# Tuning a minibinder against a clan AA aspartic protease

The starting design was an 87-residue minibinder whose two helices lay across the strands of a clan AA aspartic protease from a Poribacteria bacterium. Every structure and binding verdict here was computed, not measured.

Target sequence: MIIGKIRADQEAVIELEVVGLNHNEKVEVVIDTGFTGFLMLPSDLIKRLGLQLIGNRRAILGDGSPVSFDLYLAKVVWHGRTRDVPALGAKHDGALIGMSMLSGSRAVLEIVPNGTVTIAPLA

Starting binder: SIRAKSPEEARRLIKELENDIKKIPIYLKENQKLYDKFLAELEAGSDDPEWIKELLAFLKQIMKDLREAKKEFIRMIKELKEQLANS

On the first helix, Asp20 paired with target Arg58, while Tyr27, Asn31 and Leu34 gathered around target Ile54. In the connecting loop, Asp48 formed a salt bridge with target Arg83. The second helix set Trp51 among target Phe38, Trp78, Arg83, Val85 and Met101, and Phe58 against target Leu71 and Pro86.

Each variant was made by mutating the best binder so far, called the template.

## 1. Glu16Leu/Trp51Arg

Glu16Leu/Trp51Arg, placed in the template, seemed unfavorable to predicted binding. Glu16 had only grazed target Arg58, whereas Trp51 had occupied a largely hydrophobic patch and hydrogen-bonded to the backbone of target Asp84. The variant could not be placed reliably, but trading that ring for a charge was the likelier cause.

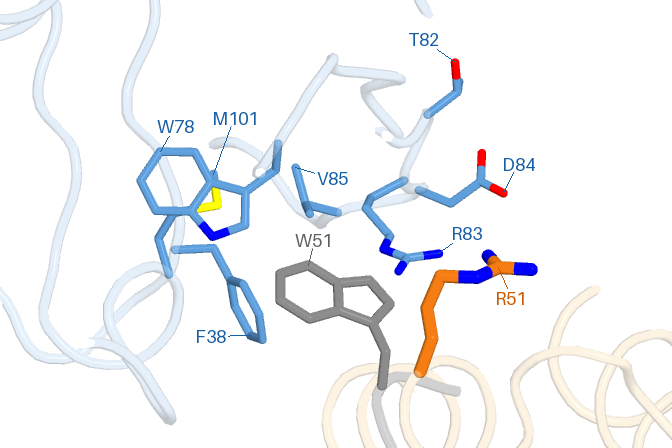
Trp51Arg laid onto the template's pose, with the old side chain gray, the new one orange, and target residues including Phe38, Trp78 and Met101 blue. Only one of the repeated predictions is pictured each time, with dashes for its possible hydrogen bonds; the text goes by what most predictions agree on, which may be fewer bonds.

## 2. Glu30Gln/Trp51Ile

For the Glu30Gln/Trp51Ile variant, predicted affinity declined. Glu30 had hydrogen-bonded to target Gln52, and no trustworthy pose emerged to show what replaced that bond. Isoleucine kept position 51 hydrophobic but lacked tryptophan's broad ring and NH donor, suggesting that greasiness alone was insufficient.

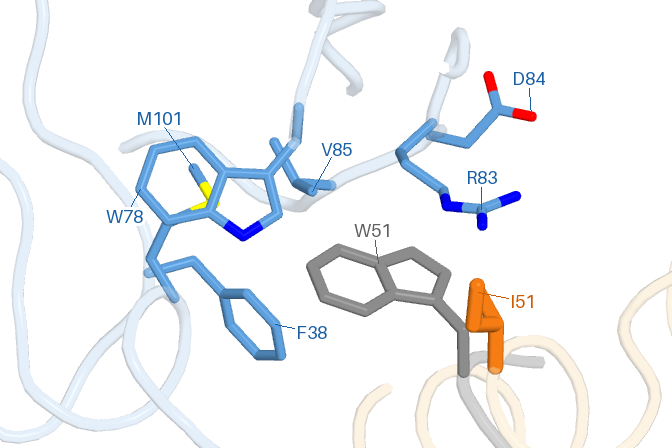
Trp51Ile laid onto the template's pose, near target Phe38, Trp78, Asp84 and Met101.

## 3. Leu13Ile/Leu17Ile

According to the structural model, Leu13Ile/Leu17Ile left binding essentially unaffected, and the template stayed. Position 13 still rested on target Pro66, while position 17 drew closer to target Arg58. These contacts apparently tolerated a change in branching.

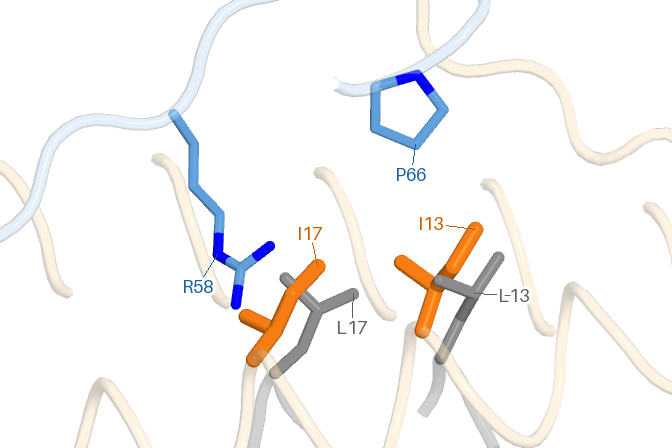
Leu13Ile/Leu17Ile beside target Arg58 and Pro66.

## 4. Asp20Glu/Phe38Tyr

Asp20Glu/Phe38Tyr appeared inconsequential for predicted binding and was not kept. The longer Glu20 lost the salt bridge to target Arg58, while the binder's Tyr38 left target Leu73 and hydrogen-bonded to target Asp84. That new bond may have helped offset the losses.

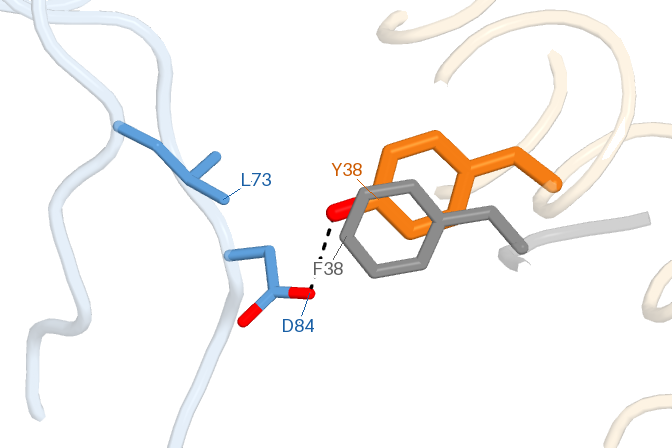
The binder's Phe38Tyr beside target Leu73 and Asp84.

## 5. Leu17Phe/Phe38Ile

With Leu17Phe/Phe38Ile, computed affinity fell. Leu17 had brushed target Arg58, and the binder's Phe38 had lain against target Leu73 and Asp84. Either added bulk at 17 or the missing ring at 38 could have been responsible, but the pose was too uncertain to tell.

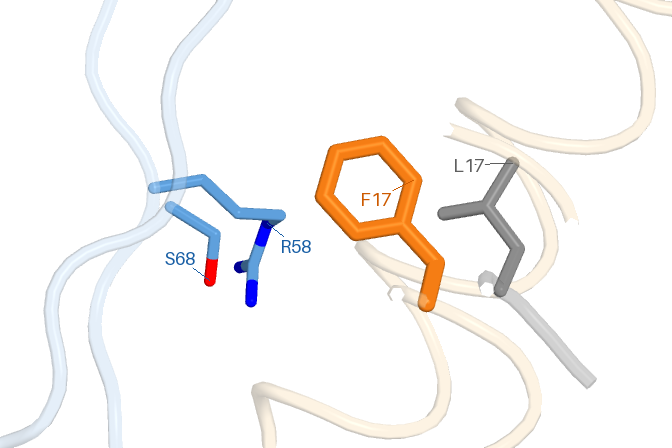
Leu17Phe near target Arg58 and Ser68.

## 6. Arg3Ser/Asp48Tyr

In the model, Arg3Ser/Asp48Tyr decreased binding. Arg3 had bonded to target Gly64 through its backbone, which serine could also do, but tyrosine could not replace Asp48's charge opposite target Arg83. That made position 48 the stronger suspect, though no dependable pose confirmed it.

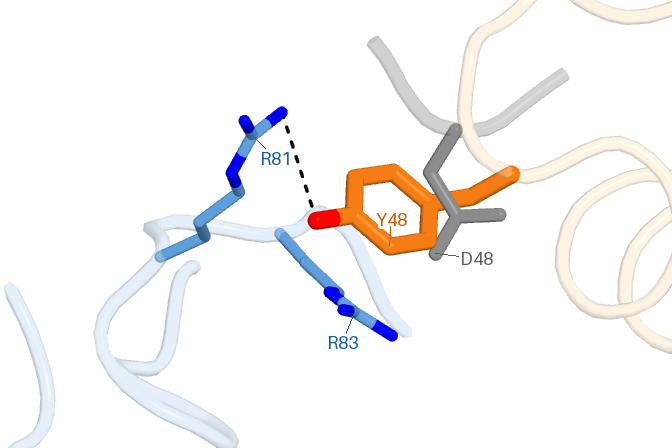
Asp48Tyr beside target Arg81 and Arg83.

## 7. Tyr27Asn/Trp51Lys

Putting Tyr27Asn/Trp51Lys into the template looked unfavorable to modelled binding. Tyr27 had covered target Leu53, Ile54 and Gly55, so each helix gave up a broad aromatic contact for a polar side chain. The variant found no convincing placement, and either loss could have contributed.

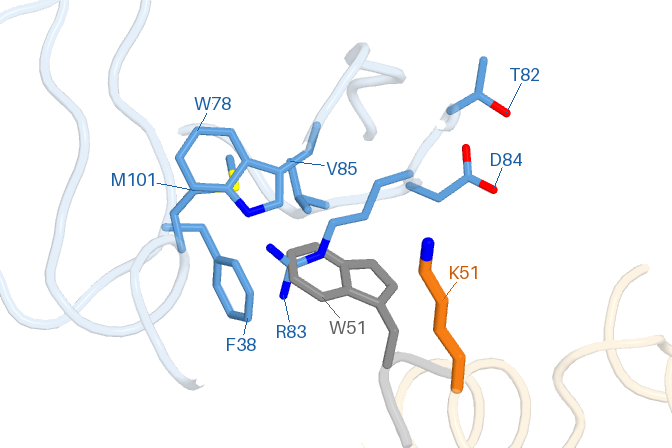
Trp51Lys among target Phe38, Trp78, Arg83 and Met101.

## 8. Ile2Phe/Asp48Tyr

For Ile2Phe/Asp48Tyr, predicted affinity dropped sharply. Ile2 had leaned on target Pro66, and the new contacts could not be established. A second setback involving Asp48Tyr supported the idea that target Arg83 favored an acidic partner, without explaining why this one was larger.

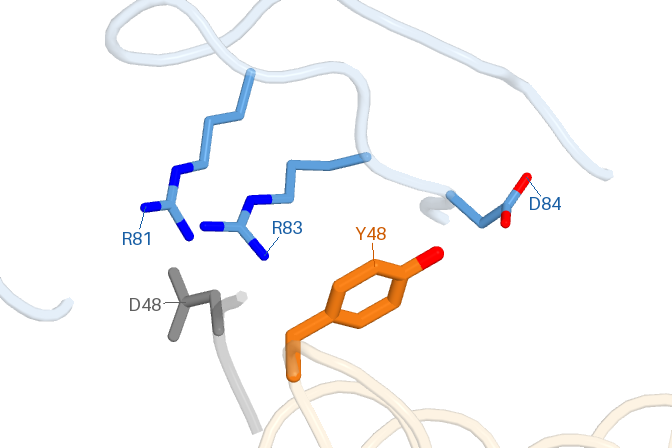
Asp48Tyr near target Arg81, Arg83 and Asp84.

## 9. Ile2Phe/Phe58Val

The model indicated that Ile2Phe/Phe58Val left binding about the same, so the template stood. Phe2 made no lasting contact, and Arg3 lost its backbone bond, suggesting that the binder's N-terminus mattered little. The smaller Val58 kept target Pro86 and exchanged target Leu71 for Phe38, apparently an adequate hydrophobic substitute.

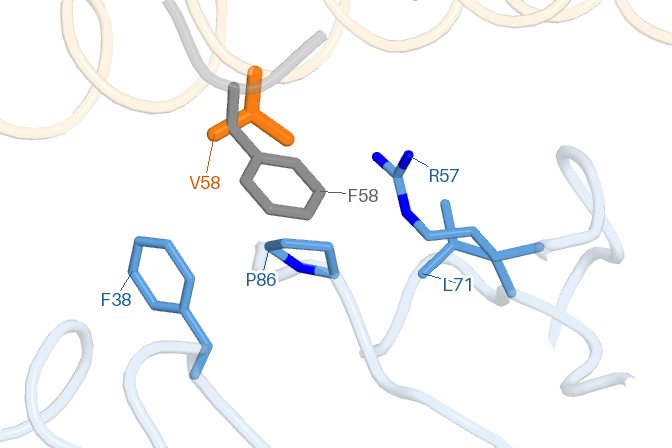
Phe58Val among target Phe38, Arg57, Leu71 and Pro86.

## 10. Leu59Phe/Ile62Glu

Leu59Phe/Ile62Glu appeared highly favorable to predicted binding, and this variant became the template. Glu62 preserved isoleucine's contact with target Leu71 and added a salt bridge to target Arg57. Phe59 settled against target Ile54, which leucine had hardly reached. Glutamate plausibly suited its site by offering carbons to the leucine and a charge to the arginine, although neither mutation was tested alone.

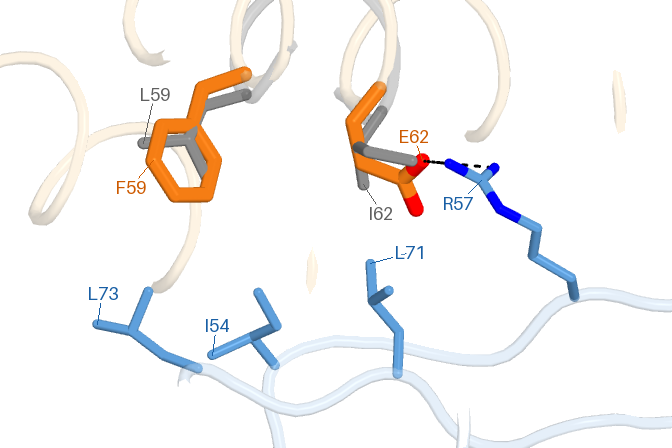
Leu59Phe/Ile62Glu with target Ile54, Arg57, Leu71 and Leu73.

## 11. Leu55Lys/Phe58Trp/Phe73Tyr

For Leu55Lys/Phe58Trp/Phe73Tyr, expected affinity declined steeply. Lys55 traded contact with target Pro86 for a salt bridge to target Asp84, Trp58 reached target Ile54, and Tyr73 hydrogen-bonded to the backbone of target Arg58. However, Trp51 lost its bond to the target backbone. That loss, or the cost of partly burying lysine, may have outweighed the gains.

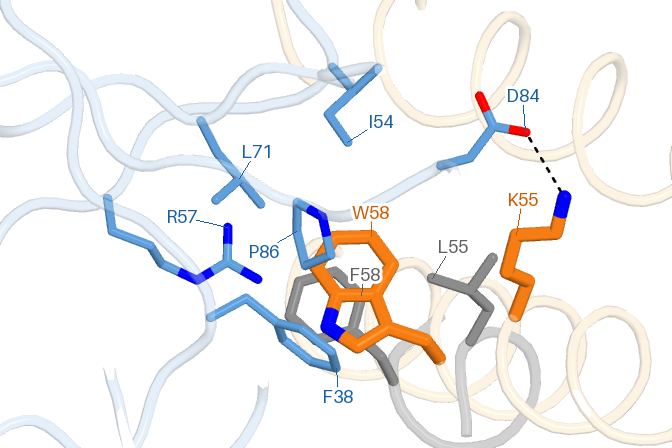
Phe58Trp and Leu55Lys near target Phe38, Ile54, Asp84 and Pro86.

## 12. Asp20Gln/Asp47Trp/Phe58Tyr

According to the model, Asp20Gln/Asp47Trp/Phe58Tyr weakened binding. Gln20 gave up the salt bridge to target Arg58, and Trp47 lay against target Arg81 without the earlier backbone hydrogen bond. Tyr58 added a bond to target Arg57, perhaps too little to repay removing two acids from beside arginines.

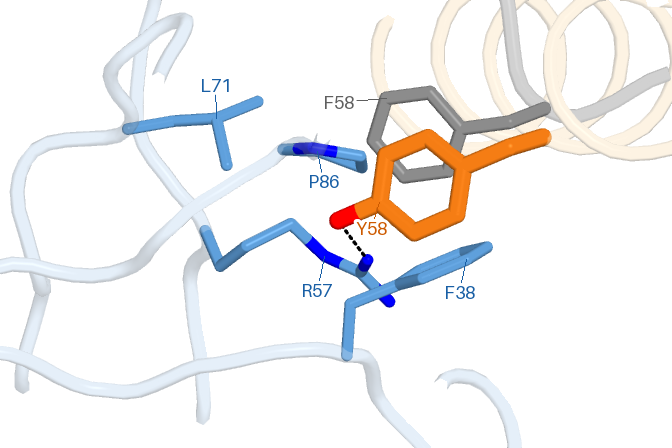
Phe58Tyr among target Phe38, Arg57, Leu71 and Pro86.

## 13. Glu9Gln/Glu30Ile/Glu54Leu

Glu9Gln/Glu30Ile/Glu54Leu seemed to favor computed binding, and all three mutations were carried forward. Position 30 went from skimming target Gln52 to nestling against target Ile54, which Phe59 now scarcely reached. The binder's Leu54 replaced a hydrogen bond to target Ser103 with packing, and Gln9 came just within reach of target Asp63 and Gly64. Shedding charges that lacked salt-bridge partners may have made the interface easier to bury.

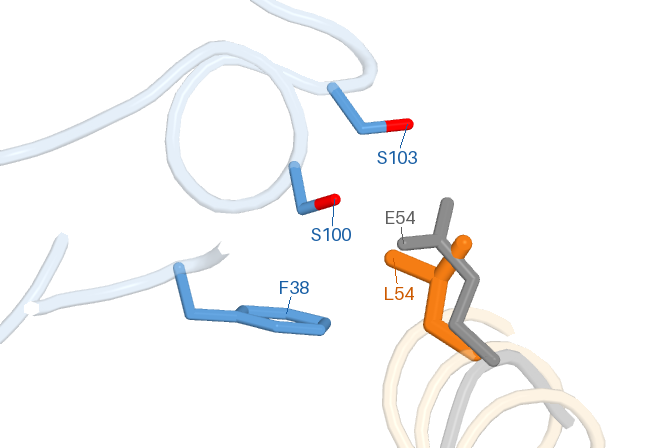
Glu54Leu beside target Phe38, Ser100 and Ser103.

## 14. Trp51Phe/Leu55Pro/Phe59Leu

With Trp51Phe/Leu55Pro/Phe59Leu, predicted affinity plunged. Phe51 lay along target Arg81, Thr82 and Arg83, abandoning tryptophan's hydrophobic patch and hydrogen bond. Pro55 lost target Pro86 and probably strained the helix, since proline has no backbone NH. Position 59 remained marginal, making the other two mutations likelier causes.

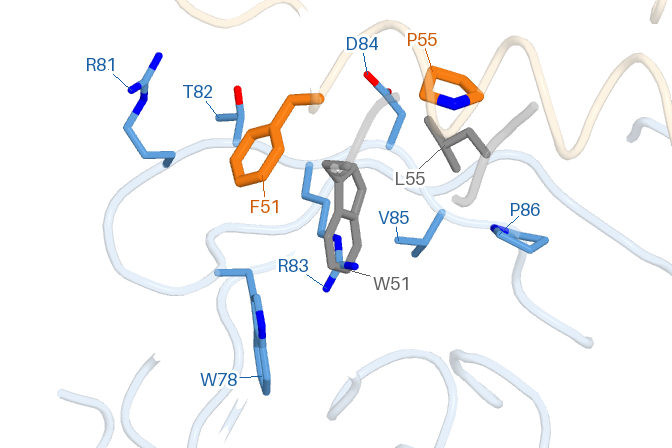
Trp51Phe and Leu55Pro near target Trp78, Arg81, Arg83, Asp84 and Pro86.

## 15. Lys5Asn/Asp20Tyr

In the structural model, Lys5Asn/Asp20Tyr increased binding, giving a new template. Tyr20 surrendered the salt bridge to target Arg58 but still lay against it, while also covering target Asn56 and hydrogen-bonding to its backbone. Asn5 lost lysine's faint contact with target Asp63. Tyrosine's wider footprint was the more plausible explanation, though it was not isolated.

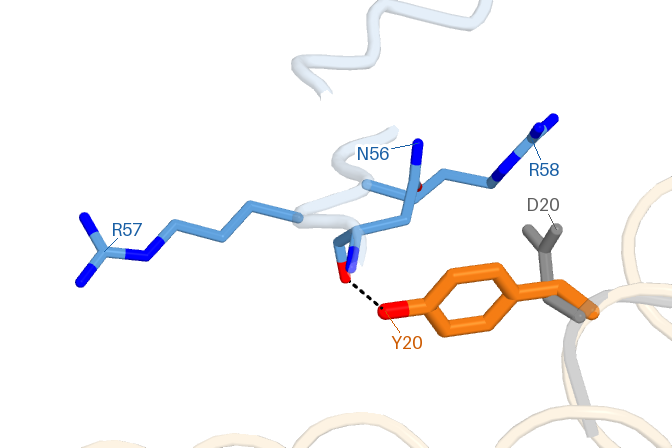
Asp20Tyr beside target Asn56, Arg57 and Arg58.

## 16. Tyr20Glu/Tyr27Phe

Introduced into this template, Tyr20Glu/Tyr27Phe appeared to harm predicted binding. Glu20 touched target Arg58 without forming a salt bridge and lost tyrosine's hold on target Asn56. Phe27 extended its contacts to target Leu53 and Ile54, so the visible losses pointed toward position 20.

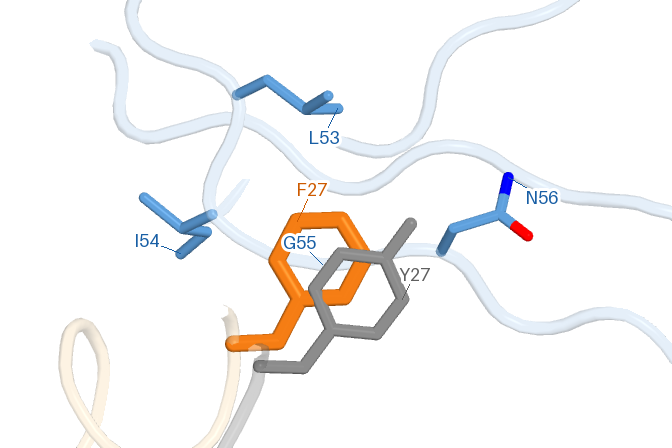
Tyr27Phe over target Leu53, Ile54, Gly55 and Asn56.

## 17. Asp47Glu/Phe73Gln

For Asp47Glu/Phe73Gln, modelled affinity declined. Glu47 kept its backbone hydrogen bond to target Arg81 but lost the salt bridge, and Gln73 only grazed target Arg58, where phenylalanine had packed. Both the acid's length and the ring's flat face may have mattered.

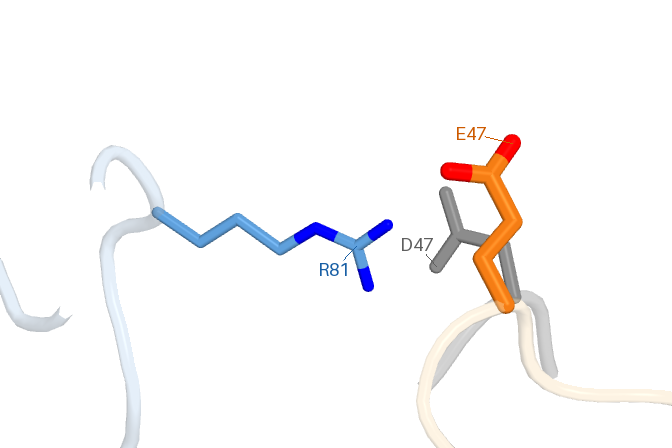
Asp47Glu beside target Arg81.

## 18. Glu16Ile/Tyr20Asp

According to the model, Glu16Ile/Tyr20Asp left binding roughly unchanged, and it was not adopted. The salt bridge to target Arg58 passed from Glu16 to Asp20, while Ile16 rested on target Arg58 and Pro66. This arrangement apparently made up for losing tyrosine's contacts with target Asn56.

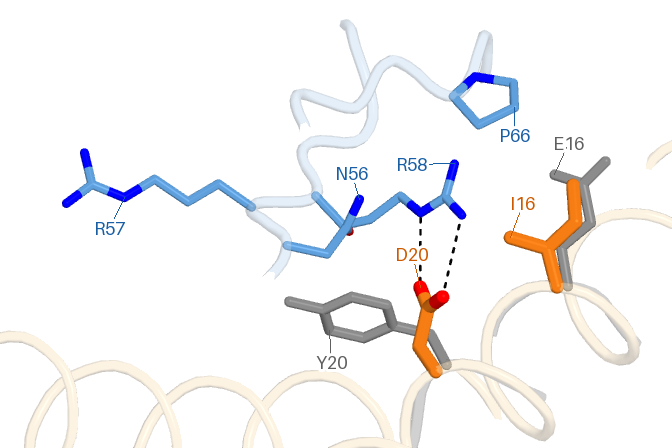
Glu16Ile/Tyr20Asp with target Asn56, Arg57, Arg58 and Pro66.

## The best design and what the target wants

Variant 15 was the best overall, with far better predicted binding than the start. It carried Lys5Asn/Glu9Gln/Asp20Tyr/Glu30Ile/Glu54Leu/Leu59Phe/Ile62Glu.

Final binder: SIRANSPEQARRLIKELENYIKKIPIYLKINQKLYDKFLAELEAGSDDPEWIKLLLAFFKQEMKDLREAKKEFIRMIKELKEQLANS

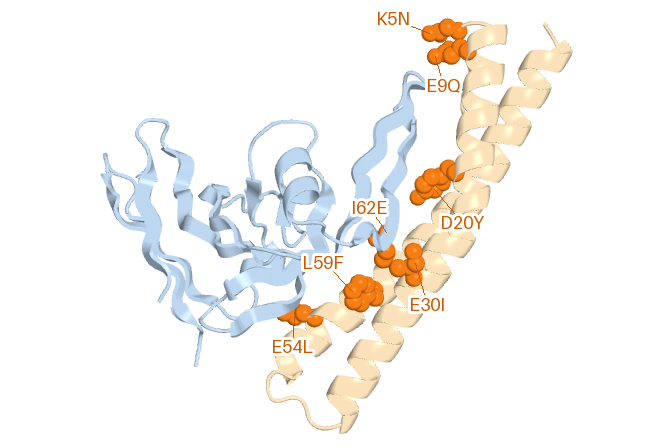
The final complex, with the target pale blue, the binder pale orange, and side chains that differ from the start as orange spheres.

The predictions favored a hydrophobic center built around Trp51, whose ring met target Phe38, Trp78 and Met101 and which bonded to the backbone of target Asp84. Nearby, they favored nonpolar side chains at binder positions 54, 55 and 58, with either phenylalanine or valine serving at 58. On the first helix, the best design surrounded target Ile54 with Ile30, Leu34 and a hydrogen bond from Asn31, with Tyr27 alongside.

Around that center, the predictions favored well-placed acids facing the target's arginines: Glu62 for Arg57, Asp47 for Arg81 and Asp48 for Arg83. Target Arg58 was best served by an acid plus packing, from Glu16 with Tyr20 or Asp20 with Ile16, backed by Phe73.

Because mutations always came in groups, advice on single positions remains inference. Still, the predictions argued against replacing Trp51, putting lysine or proline at 55, or exchanging the loop's aspartates for aromatics. They favored keeping the hydrophobic patch covered and placing interface charges where they could reach a partner.